# Shaping a nanobody against a Meloidogyne RRM protein

The surface covered by this nanobody is a sheet of strands and its neighboring loops, with aromatic and aliphatic side chains bordered by charged ones. It belongs to an RRM domain-containing protein from Meloidogyne, of which the sequence may be just one domain.

Target: MVTPGRIIFIGNIPYNTSRKELADVCANYGTVVDVRIVPSLPDSDRPTVGFAEFQDQKGAENAIRNMNDFDMNGHLLIVKRIGN

Starting nanobody: QVQLVESGGRLVQTGGSLRLSCAASGDTSYILVMGWFRQAPGKEREFVAAIHVSDGSAYYADSVAGRFTISRDNAKNTVALQMNSLKPEDTAIYYCAAFVKPEGRPFSDYWGQGTQVTVSS

Structure prediction before any mutation:
């Protein structure tokens, strides 16, 4: 079953970004239900990817419009819609 | 449960090409994204490429953009990574990953056992 727009994909997440840090950024755009960051550890300067689930589609749509290019510790986040 | 099996890793020379494949089986209906990560000896696992299951759009790490292409065979739950213009720094174990989100459950990820790619001069 495809989730209809409460979930976003987030690229270019800085290494060492905690789950809490990512959730706090996402919370500016809506109520956050869950986040997931693929682990990256300190001696990598390579960014990682992650996901956020919002309580509703409005939060996800707000993030897609307004969190893309958010500057997180020198990295501009890439935000994309998941599902239709 | 999702099971992932990578194949295609081998020794190639600098400038060469290689195609990796990853087959997903099990409960694949909640997979949102599949992707490739890699880990060189003594280094952390790093993101390489991801493909969105719903629309086939792809995202690449800067270090591989323009050289690698991720693709998906919709009929077979198979993801491929075409690697061109290989460099010694691409030497790593390459891992296939699947990111799933069942309704009402936390995000989960599944990983293959990895396939070794070695790029020599």
């Amino acid at each position: 079953m495809v989730t209809p727009g409460r979930i976003i994909f987030i690229g270019n997440i800085p290494y060492n970004t905690s789950r809490k840090e990512l959730a706090d950024v996402c919370a500016n755009y809506g109520t956050v239900v869950d986040v997931r960051i693929v682990p990256s550890l300190p001696d990598s300067d390579r960014p990682t990817v992650g996901f956020a689930e919002f309580q509703d589609q409005k939060g996800a749509e707000n993030a897609i419009r307004n969190m893309n290019d958010f500057d997180m510790n020198g990295h501009l986040l890439i935000v994309k819609r998941i599902g239709n | 449960q999702v099971q992932l099996v990578e194949s295609g890793g081998r020794l190639v020379q600098t400038g060469g090409s290689l195609r990796l494949s990853c087959a997903a089986s099990g409960d694949t209906s909640y997979i949102l994204v599949m992707g490739w990560f890699r880990q060189a000896p003594g280094k952390e696992r790093e993101f390489v490429a991801a493909i969105h299951v719903s629309d086939g759009s792809a995202y690449y790490a800067d270090s591989v953009a323009g050289r690698f292409t991720i693709s998906r065979d919709n009929a077979k739950n198979t993801v491929a990574l075409q690697m061109n213009s290989l460099k010694p720094e691409d030497t790593a174990i390459y891992y296939c990953a699947a990111f799933v989100k069942p309704e009402g459950r936390p995000f989960s990820d599944y990983w293959g056992q990895g396939t070794q790619v070695t790029v020599s001069s």

All structures and outcomes here are a model's predictions, not laboratory measurements. Numbering runs sequentially along each chain and follows no antibody scheme. Residues belong to the binder unless marked as the target's. Each variant is built on and compared with the incumbent, the best design so far.

## Variant 1

What happens when CDR1 takes Y30R and L32W?

Prediction: The pair greatly destabilizes the complex. Y30 only grazes target M1, while L32 rests against target I7 and I82. Tryptophan may be too bulky there, but the model cannot place the variant reliably.

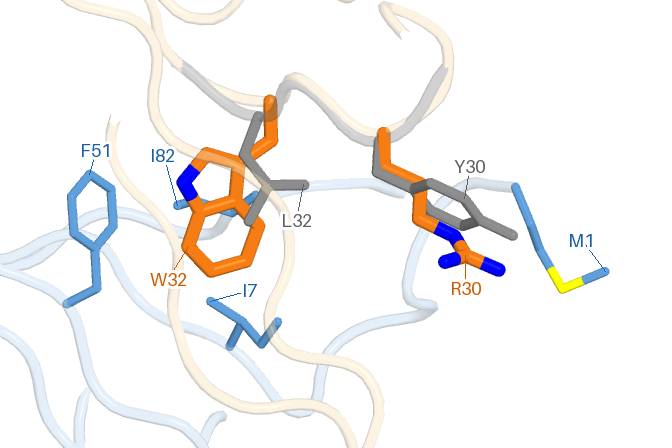
L32W and Y30R on the incumbent's pose near target M1, I7 and I82, with old side chains gray, new ones orange and target residues blue. Only one of the repeated predictions is pictured each time, with dashes for its possible hydrogen bonds; a bond that most other predictions lack is treated as absent in the text.

## Variant 2

How does CDR3 respond to F107W and D109Y?

Prediction: The complex is strongly destabilized, and its arrangement becomes uncertain. F107 nestles among target I7, D34, V35, R36, F51, A52 and E53, and its backbone hydrogen-bonds to that D34. Tryptophan could crowd this site, while tyrosine cannot reproduce D109's salt bridge with target R36.

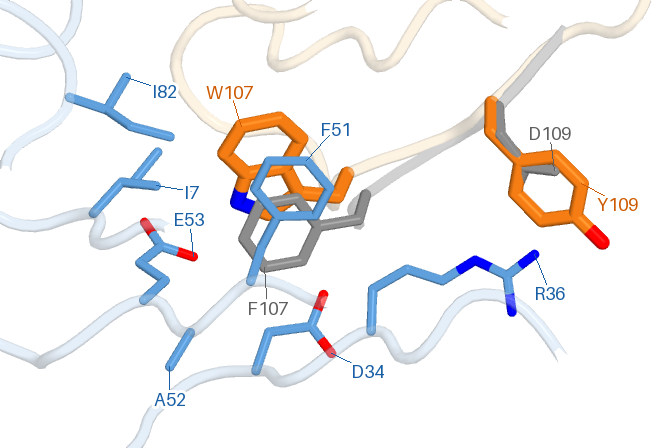
F107W and D109Y on the incumbent's pose near target D34, R36 and F51.

## Variant 3

What follows from F99Q and P106I, both in CDR3?

Prediction: They destabilize the complex severely, leaving no dependable pose. F99 lies against target V38 and F51, a greasy patch that polar glutamine probably suits less. P106 hardly reaches target D34, but its ring may help shape the loop.

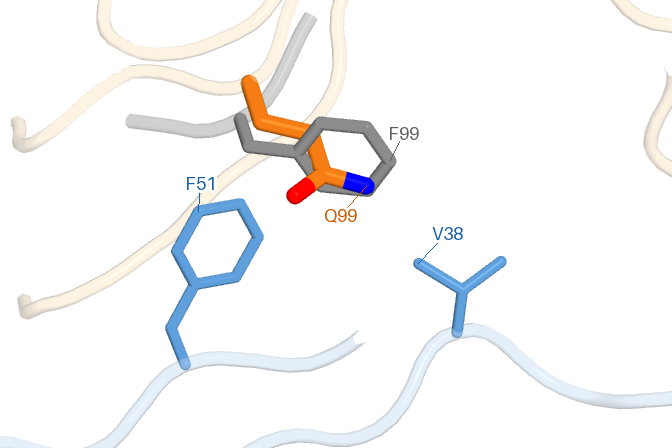
F99Q with target V38 and F51.

## Variant 4

What do V53I in CDR2 and R105K in CDR3 do?

Prediction: Stability is essentially unchanged, and the incumbent stays. Both swaps are conservative, and neither position touches the target consistently before or after.

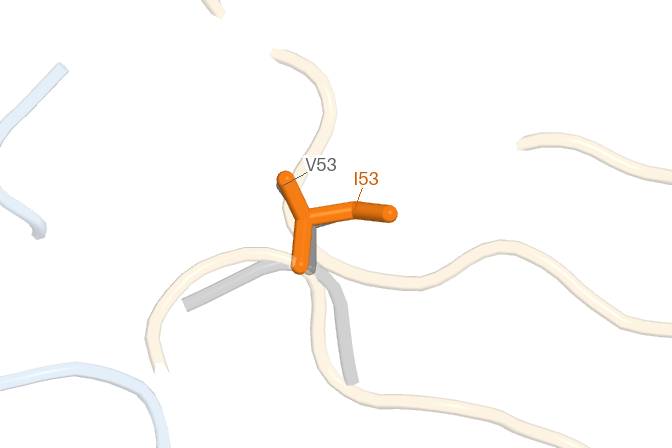
V53I, with no target residue close enough to draw.

## Variant 5

How does L32I fare alongside F107S?

Prediction: The complex is greatly destabilized. Isoleucine keeps position 32 hydrophobic, whereas serine removes the ring lying against target I7 and F51. The missing ring is the likelier cause, though no trustworthy structure emerges to check this.

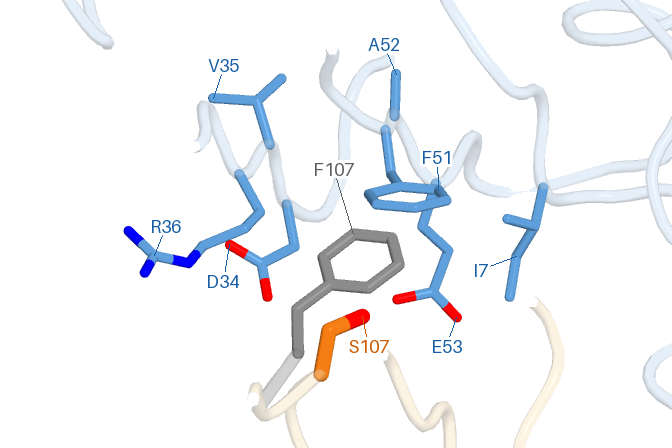
F107S on the incumbent's pose near target I7, R36 and F51.

## Variant 6

What about Y30N with F107L?

Prediction: These swaps sharply destabilize the complex, and its pose is unresolved. Y30 has little contact to lose. Leucine preserves F107's hydrophobicity but not its flat ring, so shape may matter there.

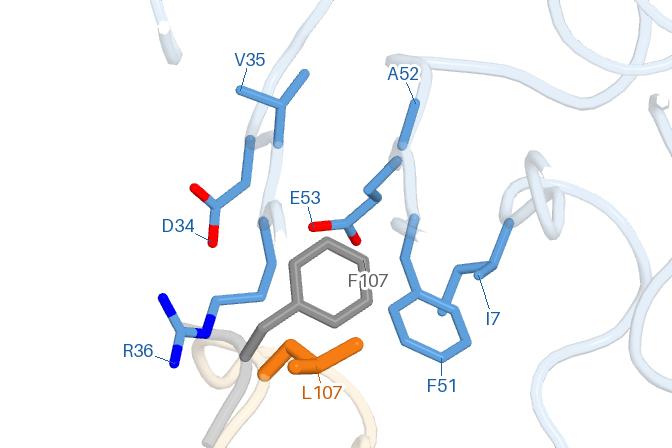
F107L on the incumbent's pose near target I7, F51 and E53.

## Variant 7

What comes of P106K and D109Q?

Prediction: They destabilize the complex. Neither new residue holds a steady contact, so the salt bridge to target R36 disappears. The binder also shifts, and V33, H52 and K101 lose their packing on target F51, K80 and E53, respectively. Either the lost charge or a looser loop could be responsible.

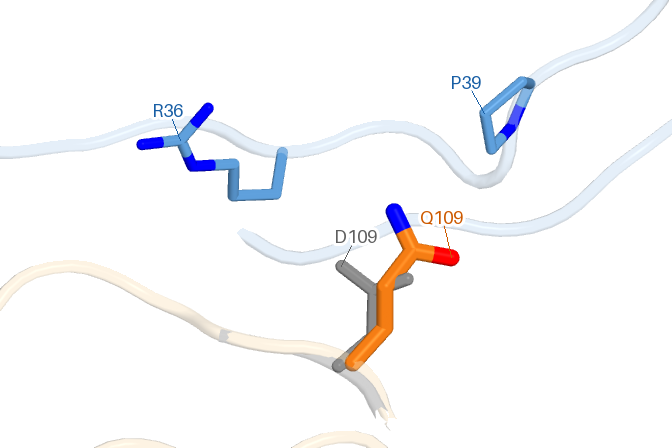
D109Q with target R36 and P39.

## Variant 8

How do V33I and F107Y affect the complex?

Prediction: The pair destabilizes it, and the model is unsure where the binder sits. V33 and F107 both touch target F51, where an added methyl or hydroxyl may not fit.

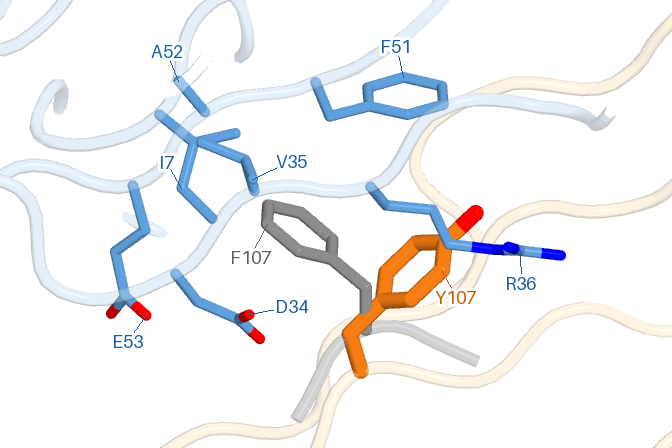
F107Y on the incumbent's pose near target D34, F51 and E53.

## Variant 9

What if F107L is paired with Y30V?

Prediction: The complex is heavily destabilized, with no reliable pose. Matching variant 6, this points toward the loss of F107's ring, although both variants also remove Y30 from beside target M1.

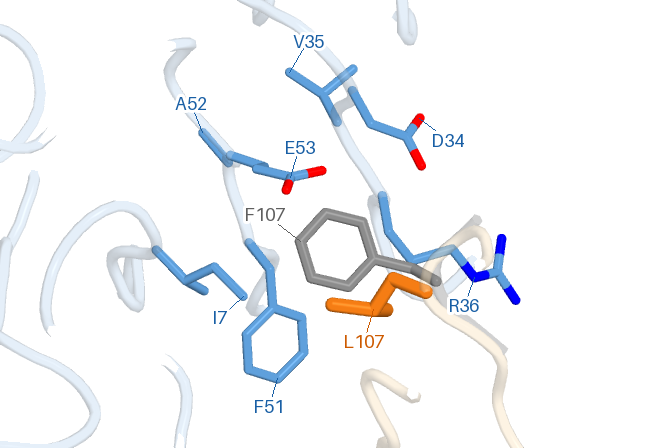
F107L on the incumbent's pose near target V35, R36 and F51.

## Variant 10

What is the effect of L32F with E103Q in CDR3?

Prediction: Together they destabilize the complex. F32 keeps target I7 and I82 and adds target F51, but Q103 gives up a salt bridge with target R6 and merely brushes target M1. H52 trades target K80 for I82, and K101 gains a salt bridge with target D34. The new contacts apparently do not cover the losses.

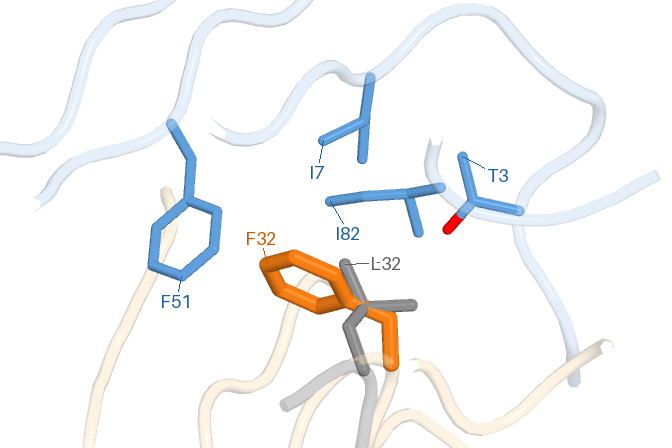
L32F with target T3, I7, F51 and I82.

## Variant 11

Where does combining L32I with V53W lead?

Prediction: The swaps stabilize the complex, and both enter the new incumbent. I32 keeps target I82 and exchanges target I7 for T3 and F51, so its branched shape may fit this patch better. W53, like valine, makes no steady contact, and its share of the gain is unknown.

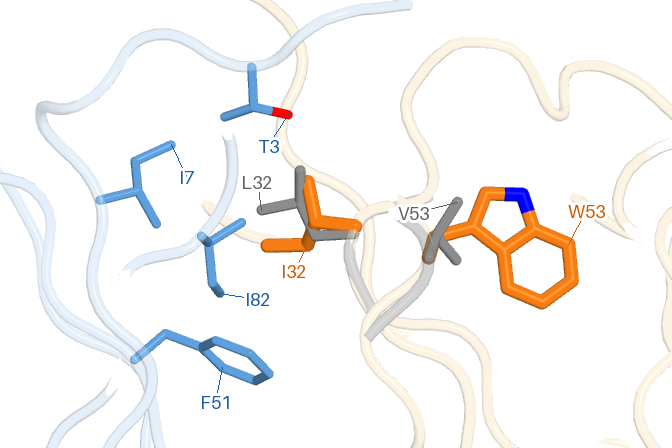
L32I and V53W with target T3, I7, F51 and I82.

## Variant 12

How does CDR2 take H52L and A58T?

Prediction: This combination destabilizes the complex. L52 lies against target F9 and K80 just as histidine does, while T58 loses alanine's faint touch on target K80. Such small changes do not readily explain the result.

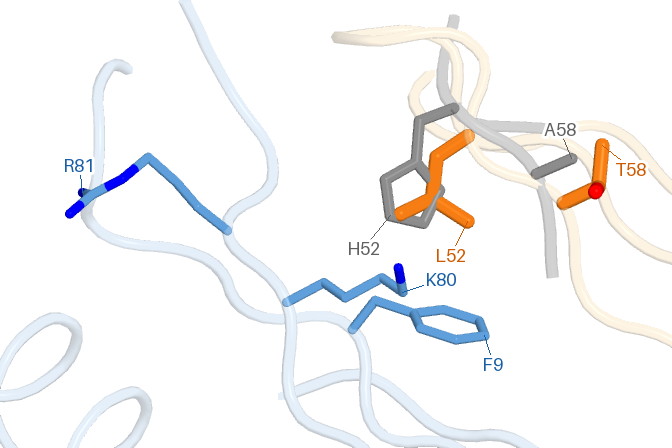
H52L and A58T with target F9, K80 and R81.

## Variant 13

What do V33F and R105L bring?

Prediction: They greatly destabilize the complex. F33 reaches beyond target F51 to F9 and I82, but A50 and H52 lose target F9, and H52 also loses target K80. The larger ring seems to displace CDR2. L105 gains only a glancing contact with target D34.

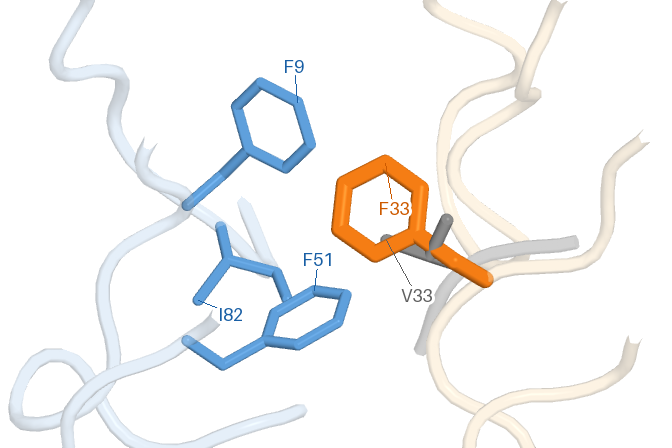
V33F with target F9, F51 and I82.

## Variant 14

What happens with F99R and D109E?

Prediction: The complex is severely destabilized and cannot be modelled with confidence. Arginine brings charge to the hydrophobic spot on target V38 and F51. Glutamate keeps D109's charge, but its extra length might misalign the bridge to target R36.

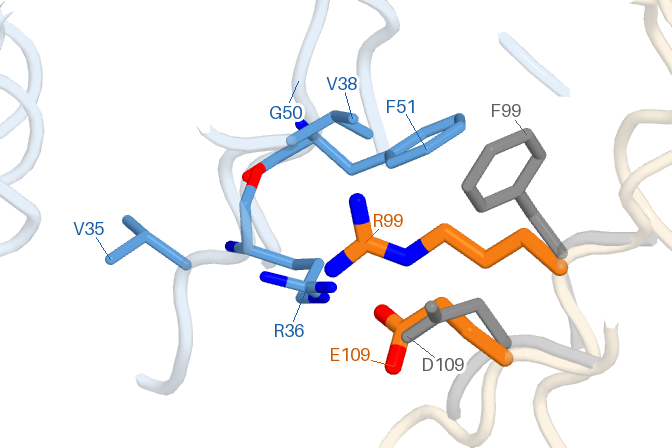
F99R and D109E on the incumbent's pose near target R36, V38 and F51.

## Variant 15

How do A58S and F107R play out?

Prediction: They strongly destabilize the complex, leaving its geometry in doubt. A58 scarcely meets target K80. Arginine at 107 could in principle pair with target D34 or E53, but it sacrifices the ring and may repel target R36.

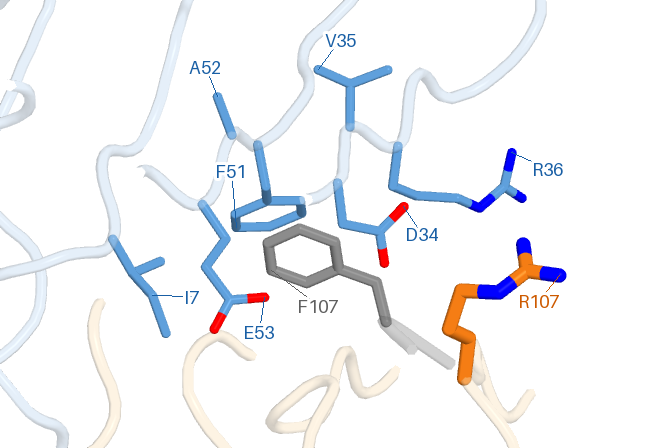
F107R on the incumbent's pose near target D34, R36 and E53.

## Variant 16

What about Y30H together with A58Q?

Prediction: The pair greatly destabilizes the complex. Y30 packs against target M1 in this incumbent, whereas histidine only skims target M1 and V2. Q58, like alanine, just reaches target K80. These contacts hardly account for so large a loss.

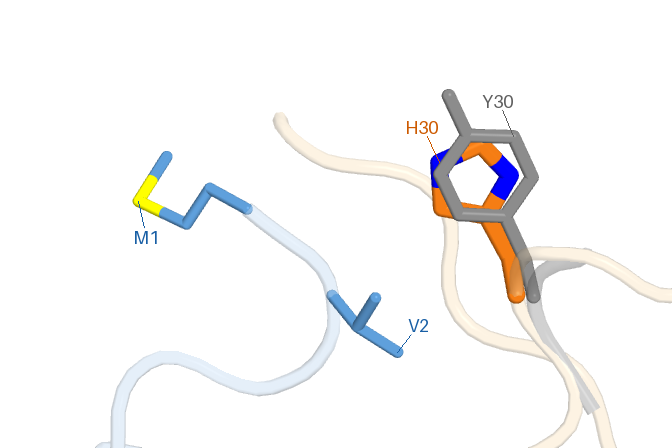
Y30H with target M1 and V2.

## Variant 17

What results from V33A and the CDR2 swap S57D?

Prediction: The complex is stabilized, and both swaps join the incumbent. A33 still touches target F51, and D57 forms a salt bridge with target K80 where serine had no steady contact. H52 and S54 gain hydrogen bonds to the backbone of target R81 and I82, respectively, while A50 leaves target F9. The charge pair may help, and the smaller alanine may let CDR2 settle.

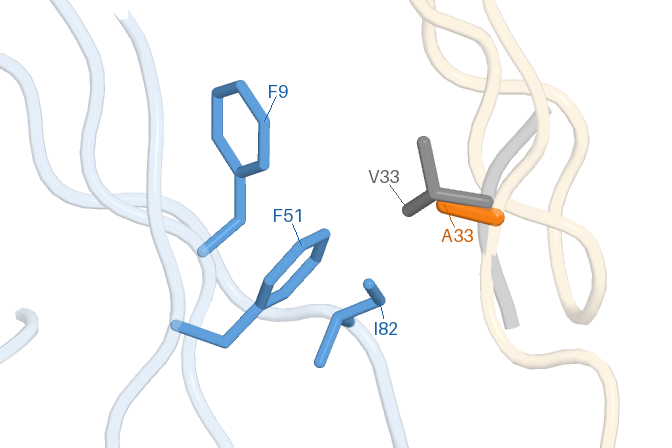
V33A with target F9, F51 and I82.

## Variant 18

How does the binder fare with Y59F in CDR2 and K101R in CDR3?

Prediction: The swaps sharply destabilize the complex, and no convincing pose remains. Y59 covers target F9, G11, V49 and I78 and hydrogen-bonds to the backbone of target N12. K101 lies on target I7 and forms a salt bridge with target E53. Either the missing hydroxyl or the bulkier cation could be the cause.

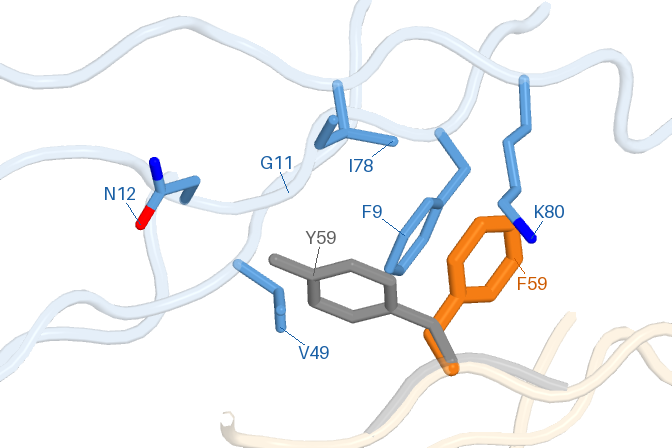
Y59F on the incumbent's pose near target F9, N12 and I78.

## Variant 19

What happens when H52L comes with S54G?

Prediction: The pair stabilizes the complex and is carried forward. L52 keeps target F9, K80 and I82. Hydrogen bonds from positions 52, 54 and 58 to the target are lost, and G54 only grazes target G83. However, W53 now bonds backbone to backbone with that G83, while D57 and Y59 pack against target K80. Glycine may let the loop reseat. Given variant 12, leucine's value probably depends on its surroundings.

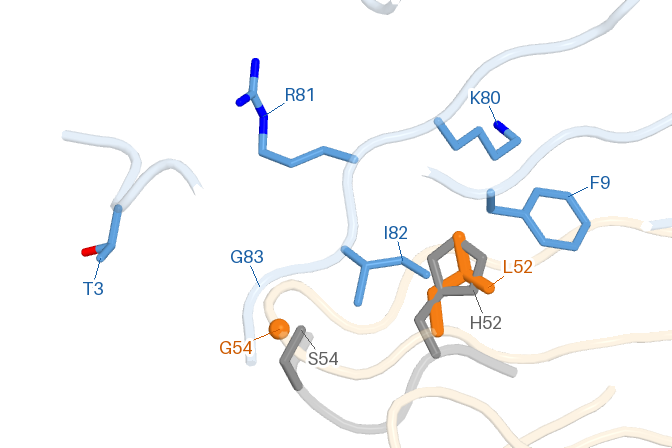
H52L and S54G with target F9, K80, I82 and G83.

## What this target wants

The best design is variant 19, which carries L32I, V33A, H52L, V53W, S54G and S57D. It is predicted to form a far more stable complex than the start, with a confidently modelled interface.

Final nanobody: QVQLVESGGRLVQTGGSLRLSCAASGDTSYIIAMGWFRQAPGKEREFVAAILWGDGDAYYADSVAGRFTISRDNAKNTVALQMNSLKPEDTAIYYCAAFVKPEGRPFSDYWGQGTQVTVSS

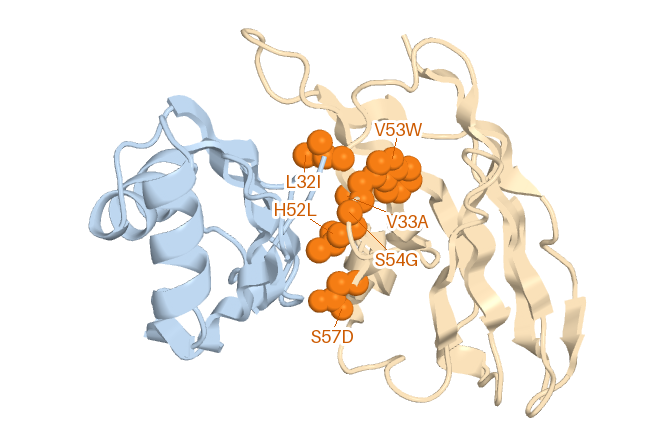
The final complex, with the target pale blue, the binder pale orange and side chains that differ from the start as orange spheres.

Because every swap came with a partner, lessons about single positions are inferences. The predictions favor keeping the aromatic core: F107 against target I7, R36 and F51, F99 on target V38 and F51, and Y59 across target F9 and I78. Framework residues F37 and W111 also cover target V38, and F47 covers target V49.

Around that core, they favor complementary charges: D57 for target K80, K101 for target E53, D109 for target R36 and framework E46 for target R46. Near target F9, F51 and I82, the preferred combination is isoleucine at 32, alanine at 33, and leucine at 52 accompanied by glycine at 54, with the backbone of W53 meeting target G83.

The predictions argue against aromatic bulk at 32 or 33, polar residues at 99, removing the charge at 109, and even conservative replacements of F107.